Scientist: How does a binder cover a helical surface that mixes oily side chains and tyrosine rings with charged arginines? That is the problem posed by this site on a DUF2508 domain-containing protein from Bacillota.

The target sequence is: MPKNKRSEKVRRAELSRYACEIGTIRENLSEAYSQFNSTSDPDALDACIFEISALRSRYNTALKHYRDRFY

The starting design, an 89-residue minibinder, is: SPSPEVAGLVDLLIETIREGGPDEEELLEELRELAEELGISPEVWEAMVNAVRKHRDISADGAAELLVRLLEALGTAKSDEEFARLIAQ

Structure prediction before any mutation:
Amino acid sequence: MPKNKRSEKVRRAELSRYACEIGTIRENLSEAYSQFNSTSDPDALDACIFEISALRSRYNTALKHYRDRFY
Amino acid sequence: SPSPEVAGLVDLLIETIREGGPDEEELLEELRELAEELGISPEVWEAMVNAVRKHRDISADGAAELLVRLLEALGTAKSDEEFARLIAQ
């Protein structure tokens, strides 16, 4: 099959989309940890813990999707 | 601080090397091409790959710490040589 720039461009855009998604989840985790460290209200702390857990699950899922797509 | 795309790229670099497998080199080449598009020099890329390979067998927590160190160096270093020095510790 001949190498072509359209196929490379599509593959590159797909990889960039995975990187952007994973990087965005990482930013959200950083914000959630910051909120956890800056609140003292017990109910707010509980909410932060659930949010962090959900974001970590989304992060692992995004990595699994990357592996499934490219391995 | 690095963009989400750059941070995610470093995440994928670490994941690719930690998982390994027969396709590791092909995937690393695809990641290198993305890095070039994002403005990461070949010298910085190779330094990152070497650093991650030295720590291939680290725990998930260790990988997270390595990621933070690489991103901090990307945001701080003024040259490829300074980057290499920062991550060689």
């Amino acid at each position: 099959m001949p190498k072509n720039k359209r196929s490379e461009k599509v593959r590159r855009a797909e990889l960039s989309r995975y990187a952007c998604e994973i990087g965005t989840i990482r930013e959200n985790l950083s914000e959630a940890y910051s909120q956890f460290n800056s609140t003292s209200d017990p109910d707010a702390l509980d909410a932060c813990i659930f949010e962090i857990s959900a974001l970590r699950s989304r992060y692992n899922t995004a990595l699994k999707h990357y592996r499934d797509r490219f391995y | 601080s690095p963009s989400p795309e750059v941070a995610g790229l470093v995440d994928l670099l670490i994941e690719t090397i930690r998982e390994g497998g027969p396709d590791e080199e092909e995937l690393l080449e695809e990641l290198r091409e993305l890095a070039e598009e994002l403005g990461i020099s070949p010298e910085v890329w190779e330094a990152m790959v070497n650093a991650v390979r030295k720590h291939r067998d680290i725990s998930a927590d260790g990988a997270a710490e390595l990621l933070v160190r690489l991103l901090e160096a990307l945001g701080t270093a003024k040259s490829d040589e300074e980057f290499a020095r920062l991550i060689a510790q």

Colleague: It has to bury nonpolar surface while leaving charges with partners or water. All structures and outcomes here are computed, with no measurement to confirm them. At the start, binder helix 1 lies along target Ala19, Ile22 and Tyr66, helix 2 meets target Arg11, Arg12 and Leu15, and helix 4 reaches target Arg26. Each round mutates the reference, the best binder so far.

Scientist: What does Leu71Ile do in helix 4?

Colleague: The modelled interface improves, and this becomes the reference. Binder Leu71 has no steady contact, whereas isoleucine grazes target Arg26. Elsewhere, binder Glu5 gains packing on target Ser16. Such small changes leave the reason unclear.

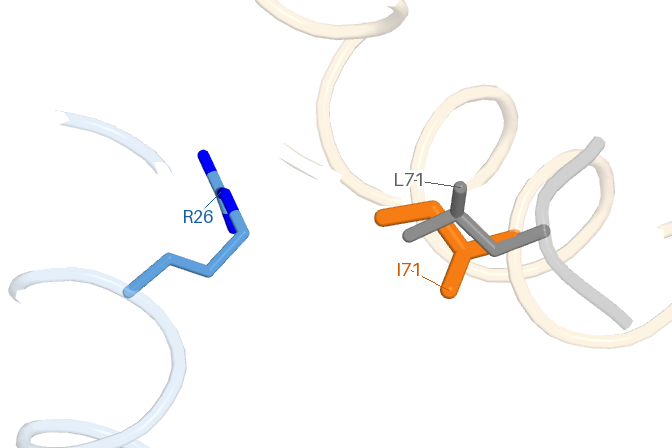
Leu71Ile beside target Arg26, with the old side chain gray, the new one orange and the target blue. Here and below, any dashes link polar atoms that lie close in one sampled model; the description keeps to bonds found in a majority of the models.

Scientist: And Leu12Asp, in helix 1?

Colleague: The modelled interface deteriorates sharply. Binder Leu12 rests against target Ala19 and Tyr66, but the aspartate variant cannot be placed reliably. Burying a carboxylate in these largely nonpolar surroundings probably strips away its water without compensation.

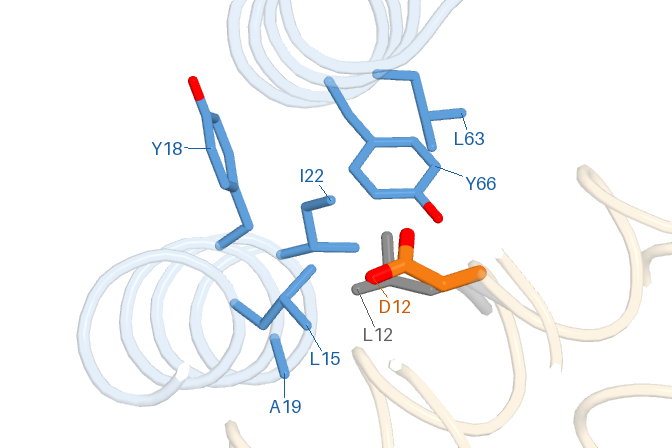
Leu12Asp laid onto the reference pose, near target Ala19, Ile22 and Tyr66.

Scientist: How does Leu12Ile/Leu34Val fare?

Colleague: With that pair, the modelled interface deteriorates. Binder Ile12 keeps leucine's partners and adds target Tyr18 and Ile22. In helix 2, the shorter Val34 retains target Arg12 and Leu15 but loses Ser16. Binder Glu5 also loses that serine, and binder Asp11 its salt bridge to target Arg26. Thinner packing near the serine may be responsible, though neither mutation is isolated.

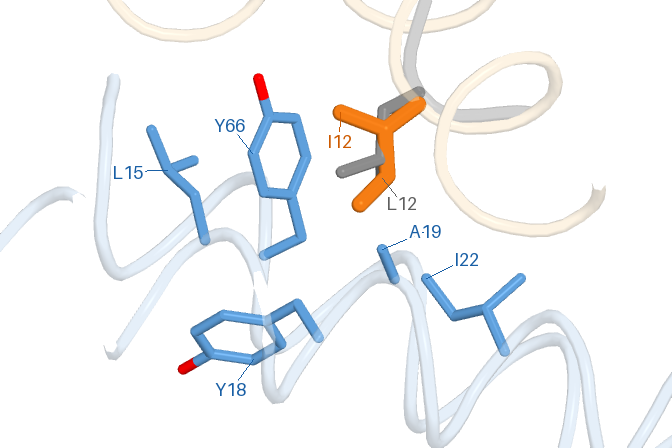
Leu12Ile among target Tyr18, Ala19, Ile22 and Tyr66.

Scientist: What about Leu12Ala?

Colleague: It makes the modelled interface deteriorate greatly, leaving no dependable pose. Alanine is uncharged and suits a helix, so the likely problem is size: a methyl group cannot fill the space leucine occupies between target Ala19 and Tyr66.

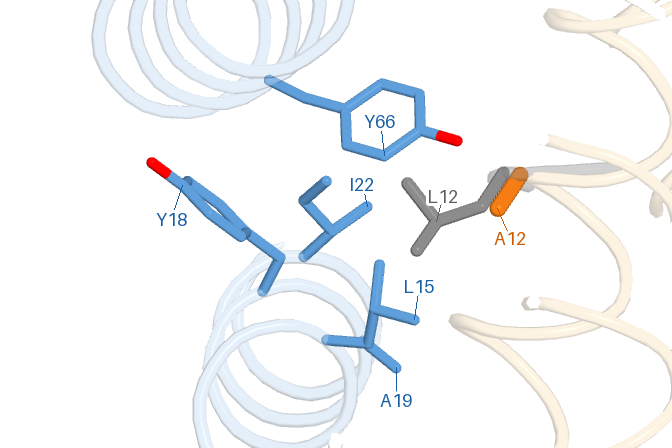
Leu12Ala laid onto the reference pose, facing target Ala19 and Tyr66.

Scientist: What happens with Pro4Asp/Glu37Gln, in helices 1 and 2?

Colleague: The modelled interface deteriorates severely. Binder Asp4 keeps proline's contact with target Gly23 and hydrogen-bonds to target Thr24, but sits near the like charge of target Glu27. Neutral Gln37 on the binder gives up glutamate's salt bridge to target Arg12 and only brushes it. Repulsion, lost attraction or both could explain this.

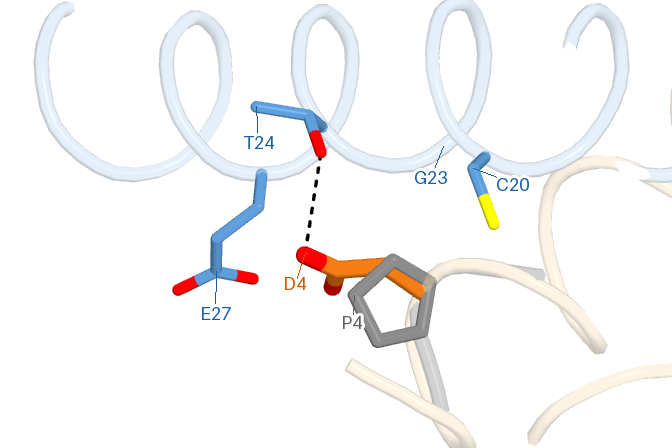
Pro4Asp near target Gly23, Thr24 and Glu27.

Scientist: And Glu19Asp/Glu37Tyr, in the same helices?

Colleague: Here the modelled interface deteriorates. Binder Asp19 still lies against target Tyr71, adding a hydrogen bond to it and a salt bridge to target Arg67. Binder Tyr37 leans on target Arg12 but cannot replace glutamate's charge. That loss may outweigh the gains, although binder Glu5 and Glu15 also lose target Ser16 and Tyr66, respectively.

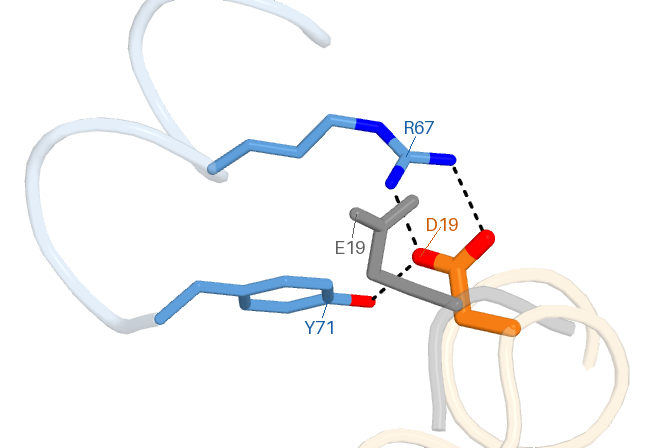
Glu19Asp with target Arg67 and Tyr71.

Scientist: What comes of Leu9Val/Ile71Phe?

Colleague: The modelled interface is about the same, so the reference stays. Before and after, binder position 9 in helix 1 only skims target Ala19, and position 71 target Arg26. Such light contact may explain the tolerance. The target Ser16 and Tyr66 contacts lost in the previous round disappear here too, suggesting they matter little.

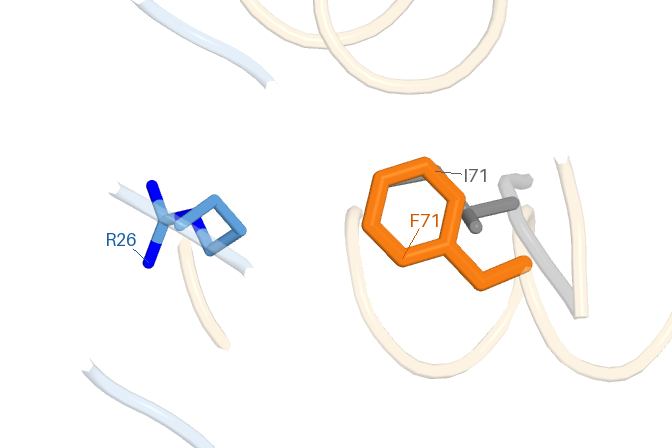
Ile71Phe beside target Arg26.

Scientist: What is the effect of Leu12Pro/Glu33Phe?

Colleague: The modelled interface deteriorates heavily, and no convincing pose remains. In the reference, binder Leu12 sits against target Ala19 and Tyr66, while binder Glu33, in helix 2, forms a salt bridge with target Arg12 near the like charge of target Glu8. Proline lacks a backbone amide hydrogen and probably disrupts helix 1, and phenylalanine cannot make that bridge. Their separate contributions are unknown.

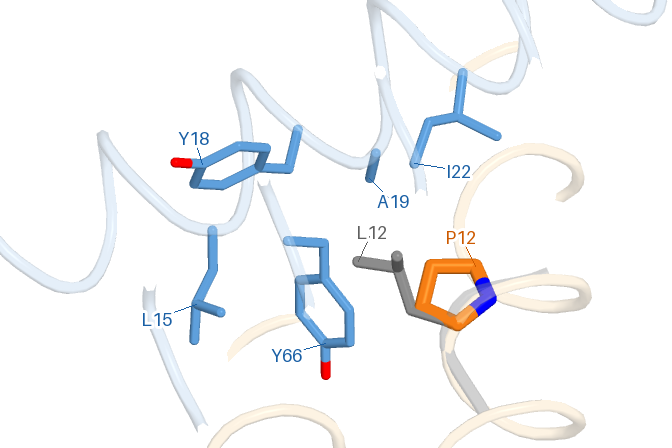
Leu12Pro laid onto the reference pose, near target Ala19, Ile22 and Tyr66.

Scientist: How about Leu67Phe, in helix 4?

Colleague: The modelled interface deteriorates. Both side chains press against target Arg26, so the ring brings no new partner, and binder Glu5 again loses target Ser16. The extra bulk may fit awkwardly, but the contacts do not settle it.

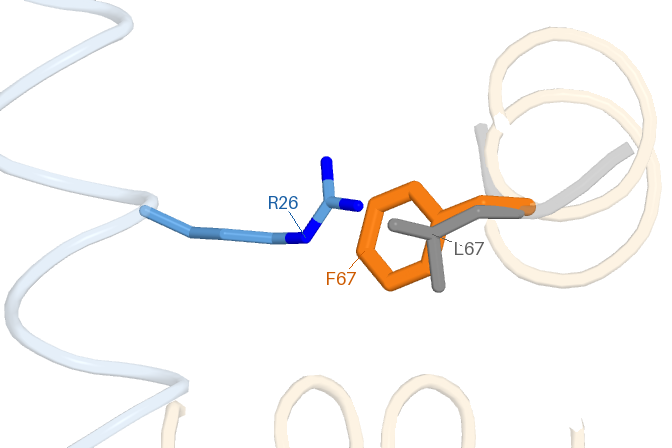
Leu67Phe next to target Arg26.

Scientist: What does Leu12Ile/Val68Glu give?

Colleague: The modelled interface improves, and both mutations join Leu71Ile in the reference. Binder Ile12 again adds target Tyr18 and Ile22. In helix 4, Glu68 just reaches target Arg26, where valine has no steady contact, and binder Ile71 settles against that arginine. Binder Asp11 loses its salt bridge, and binder Glu15 its packing on target Tyr66 and Arg67. Broader nonpolar contact and an acid near the arginine may both help, but neither mutation earns the credit alone.

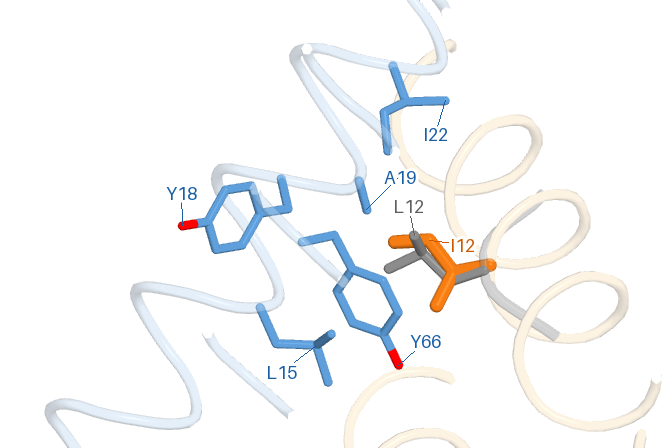
Leu12Ile surrounded by target Leu15, Tyr18, Ala19, Ile22 and Tyr66.

Scientist: What about Ile12Tyr?

Colleague: The modelled interface deteriorates steeply. Binder Tyr12 keeps isoleucine's partners, adds target Leu15 and Leu63, and hydrogen-bonds to the backbone of target Tyr18. Yet binder Glu5, Leu34 and Ile71 lose contacts with target Ser16, Arg12 and Arg26, respectively. The ring may be too large, touching more neighbours while shifting the rest of the binder.

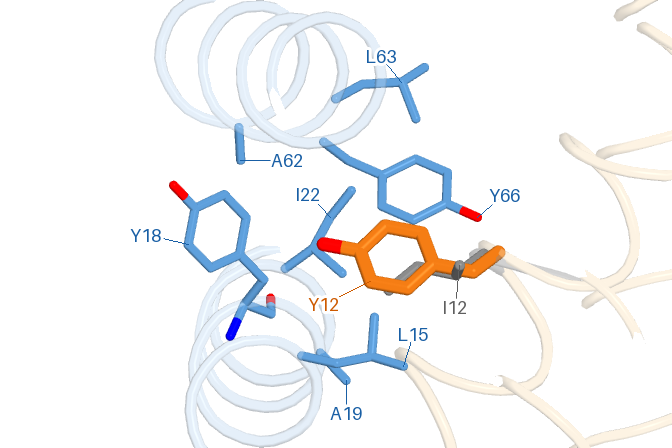
Ile12Tyr among target Leu15, Tyr18, Leu63 and Tyr66.

Scientist: And Ile12Ala/Glu19Ser?

Colleague: The modelled interface deteriorates greatly. No trustworthy pose emerges, so the fate of binder position 19's contact with target Tyr71 is unknown. Serine's share is unresolved, but the result fits the underfilling inferred for Leu12Ala.

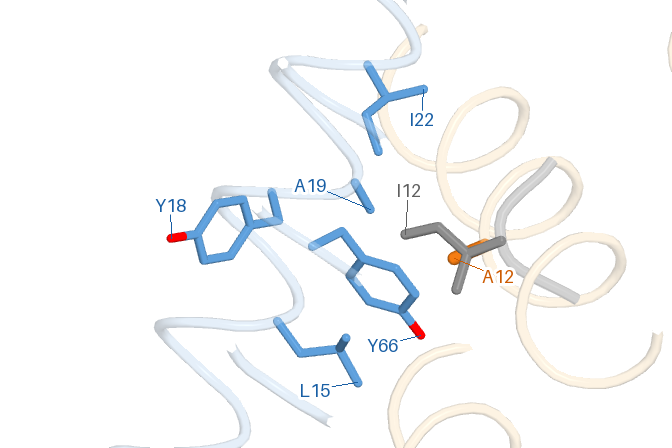
Ile12Ala near target Tyr18, Ala19, Ile22 and Tyr66.

Scientist: How does Val52Ala/Leu67Ala turn out?

Colleague: The modelled interface improves, making this the reference. Binder position 52, in helix 3, has no steady target contact either way, and position 67 only grazes target Arg26 before and after. Elsewhere, binder Asp11 regains its salt bridge to that arginine, binder Glu15 packs against target Arg67, and binder Thr16 gains a backbone hydrogen bond with target Tyr71. Less bulk may let the helices settle, though the two mutations cannot be separated.

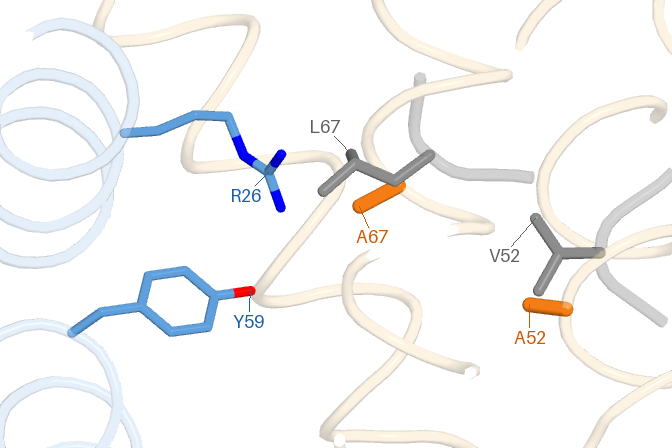
Val52Ala/Leu67Ala with target Arg26 and Tyr59.

Scientist: What follows from Pro4Val/Glu15Ala, both in helix 1?

Colleague: The modelled interface is essentially unchanged, and the reference stands. Binder Val4 extends from target Gly23 to Thr24 and Glu27. Binder Ala15 forfeits the salt bridge to target Arg67 and scarcely reaches target Leu63 and Tyr71. Binder Ile12 gains target Leu15, while binder Glu37 loses packing on target Arg12. Gains and losses may cancel.

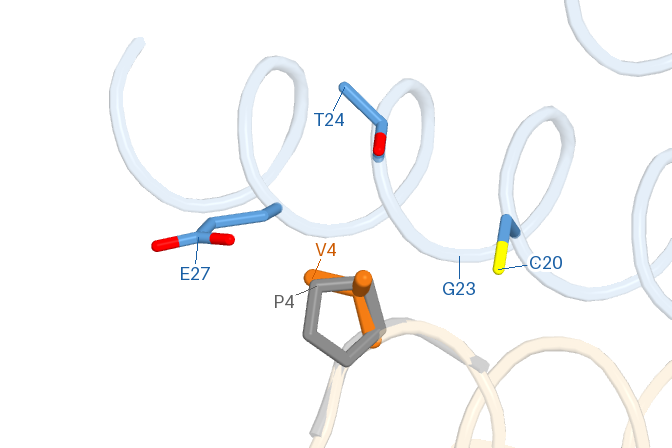
Pro4Val beside target Gly23, Thr24 and Glu27.

Scientist: And Glu5Ile/Ala64Trp, in helices 1 and 4?

Colleague: The modelled interface holds roughly level, so neither is kept. Binder Ile5 cannot make glutamate's hydrogen bond to target Ser16 and only brushes target Cys20. Binder Trp64 preserves alanine's backbone hydrogen bond with target Arg26 and packing on Tyr59, adding target Leu29. There seems to be room for a ring, without net benefit in this pair.

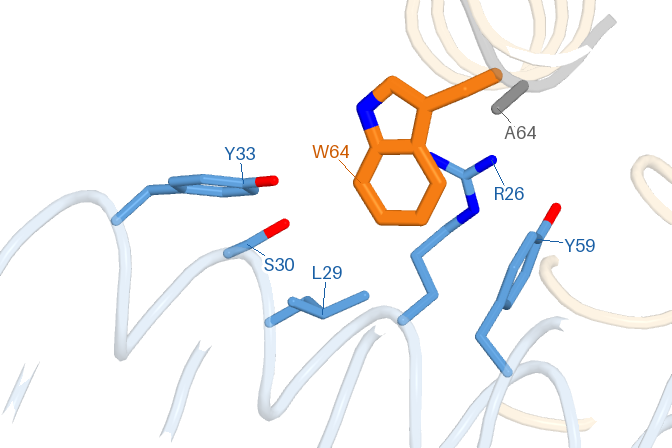
Ala64Trp near target Arg26, Leu29 and Tyr59.

Scientist: What does Gly8Leu/Glu68Tyr do?

Colleague: The modelled interface deteriorates drastically, and the binder's placement becomes uncertain. Binder Gly8, in helix 1, lies close to target Ala19, Ile22 and Gly23, where leucine may not fit. Tyrosine also removes the charge that binder Glu68 now uses in a salt bridge to target Arg26. Either could be responsible.

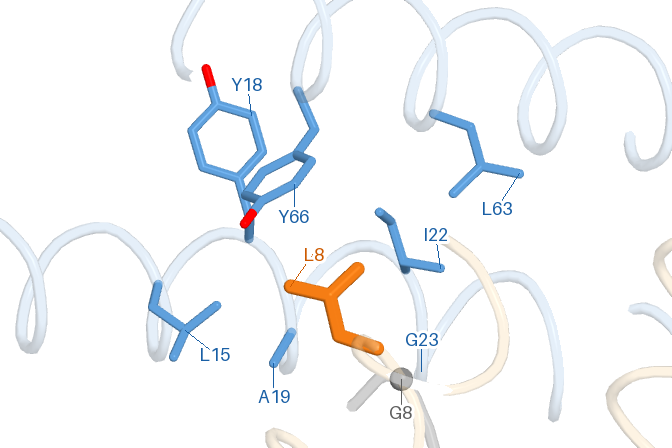
Gly8Leu facing target Ala19, Ile22 and Gly23.

Scientist: How about Glu5Trp?

Colleague: It leaves the modelled interface much as it is, and is not carried forward. Like glutamate, tryptophan hydrogen-bonds to target Ser16 and rests on Cys20, and it also packs against the serine. This position appears to accept quite different side chains.

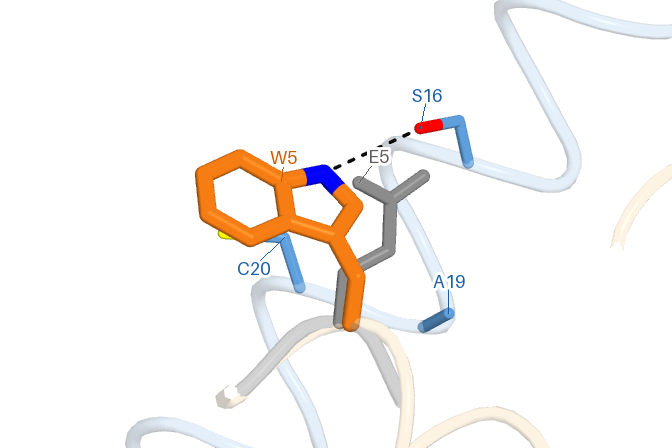
Glu5Trp with target Ser16, Ala19 and Cys20.

Scientist: Which design is best overall?

Colleague: The one carrying Leu12Ile/Val52Ala/Leu67Ala/Val68Glu/Leu71Ile. Its modelled interface improves greatly over the start, and its pose is predicted with confidence.

Its sequence is: SPSPEVAGLVDILIETIREGGPDEEELLEELRELAEELGISPEVWEAMVNAARKHRDISADGAAELAERLIEALGTAKSDEEFARLIAQ

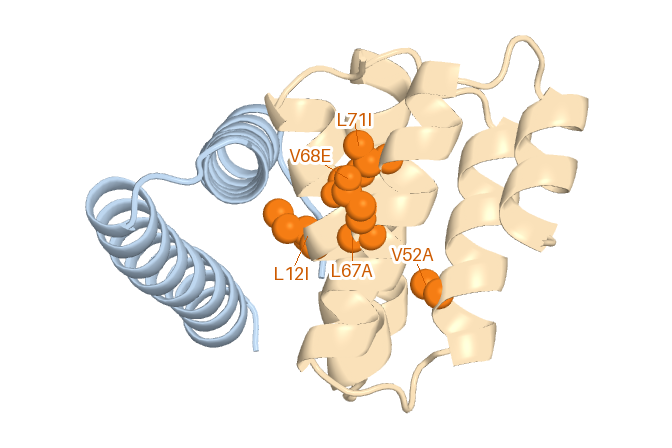
The whole complex, with the target pale blue, the binder pale orange and side chains that differ from the start as orange spheres.

Scientist: So what does this target want from a binder?

Colleague: The predictions favor a medium-sized aliphatic side chain, isoleucine or leucine, at binder position 12, against target Ala19 and Tyr66. Binder Leu27, Leu31 and Leu34 extend the nonpolar contact, and binder Thr16 supplies hydrogen bonds. Around these, they favor binder acids facing target arginines: Asp11 and Glu68 for Arg26, Glu30 for Arg11, Glu33 and Glu37 for Arg12, and Asp61 for Arg56, though none of these pairs is tested alone. Binder position 5 is permissive.

They disfavor aspartate, alanine or tyrosine at binder position 12, and phenylalanine at 67. On the less direct evidence of paired mutations, they also favor keeping binder position 8 small and 37 acidic, and avoiding proline at 12 or an acid at 4, beside target Glu27.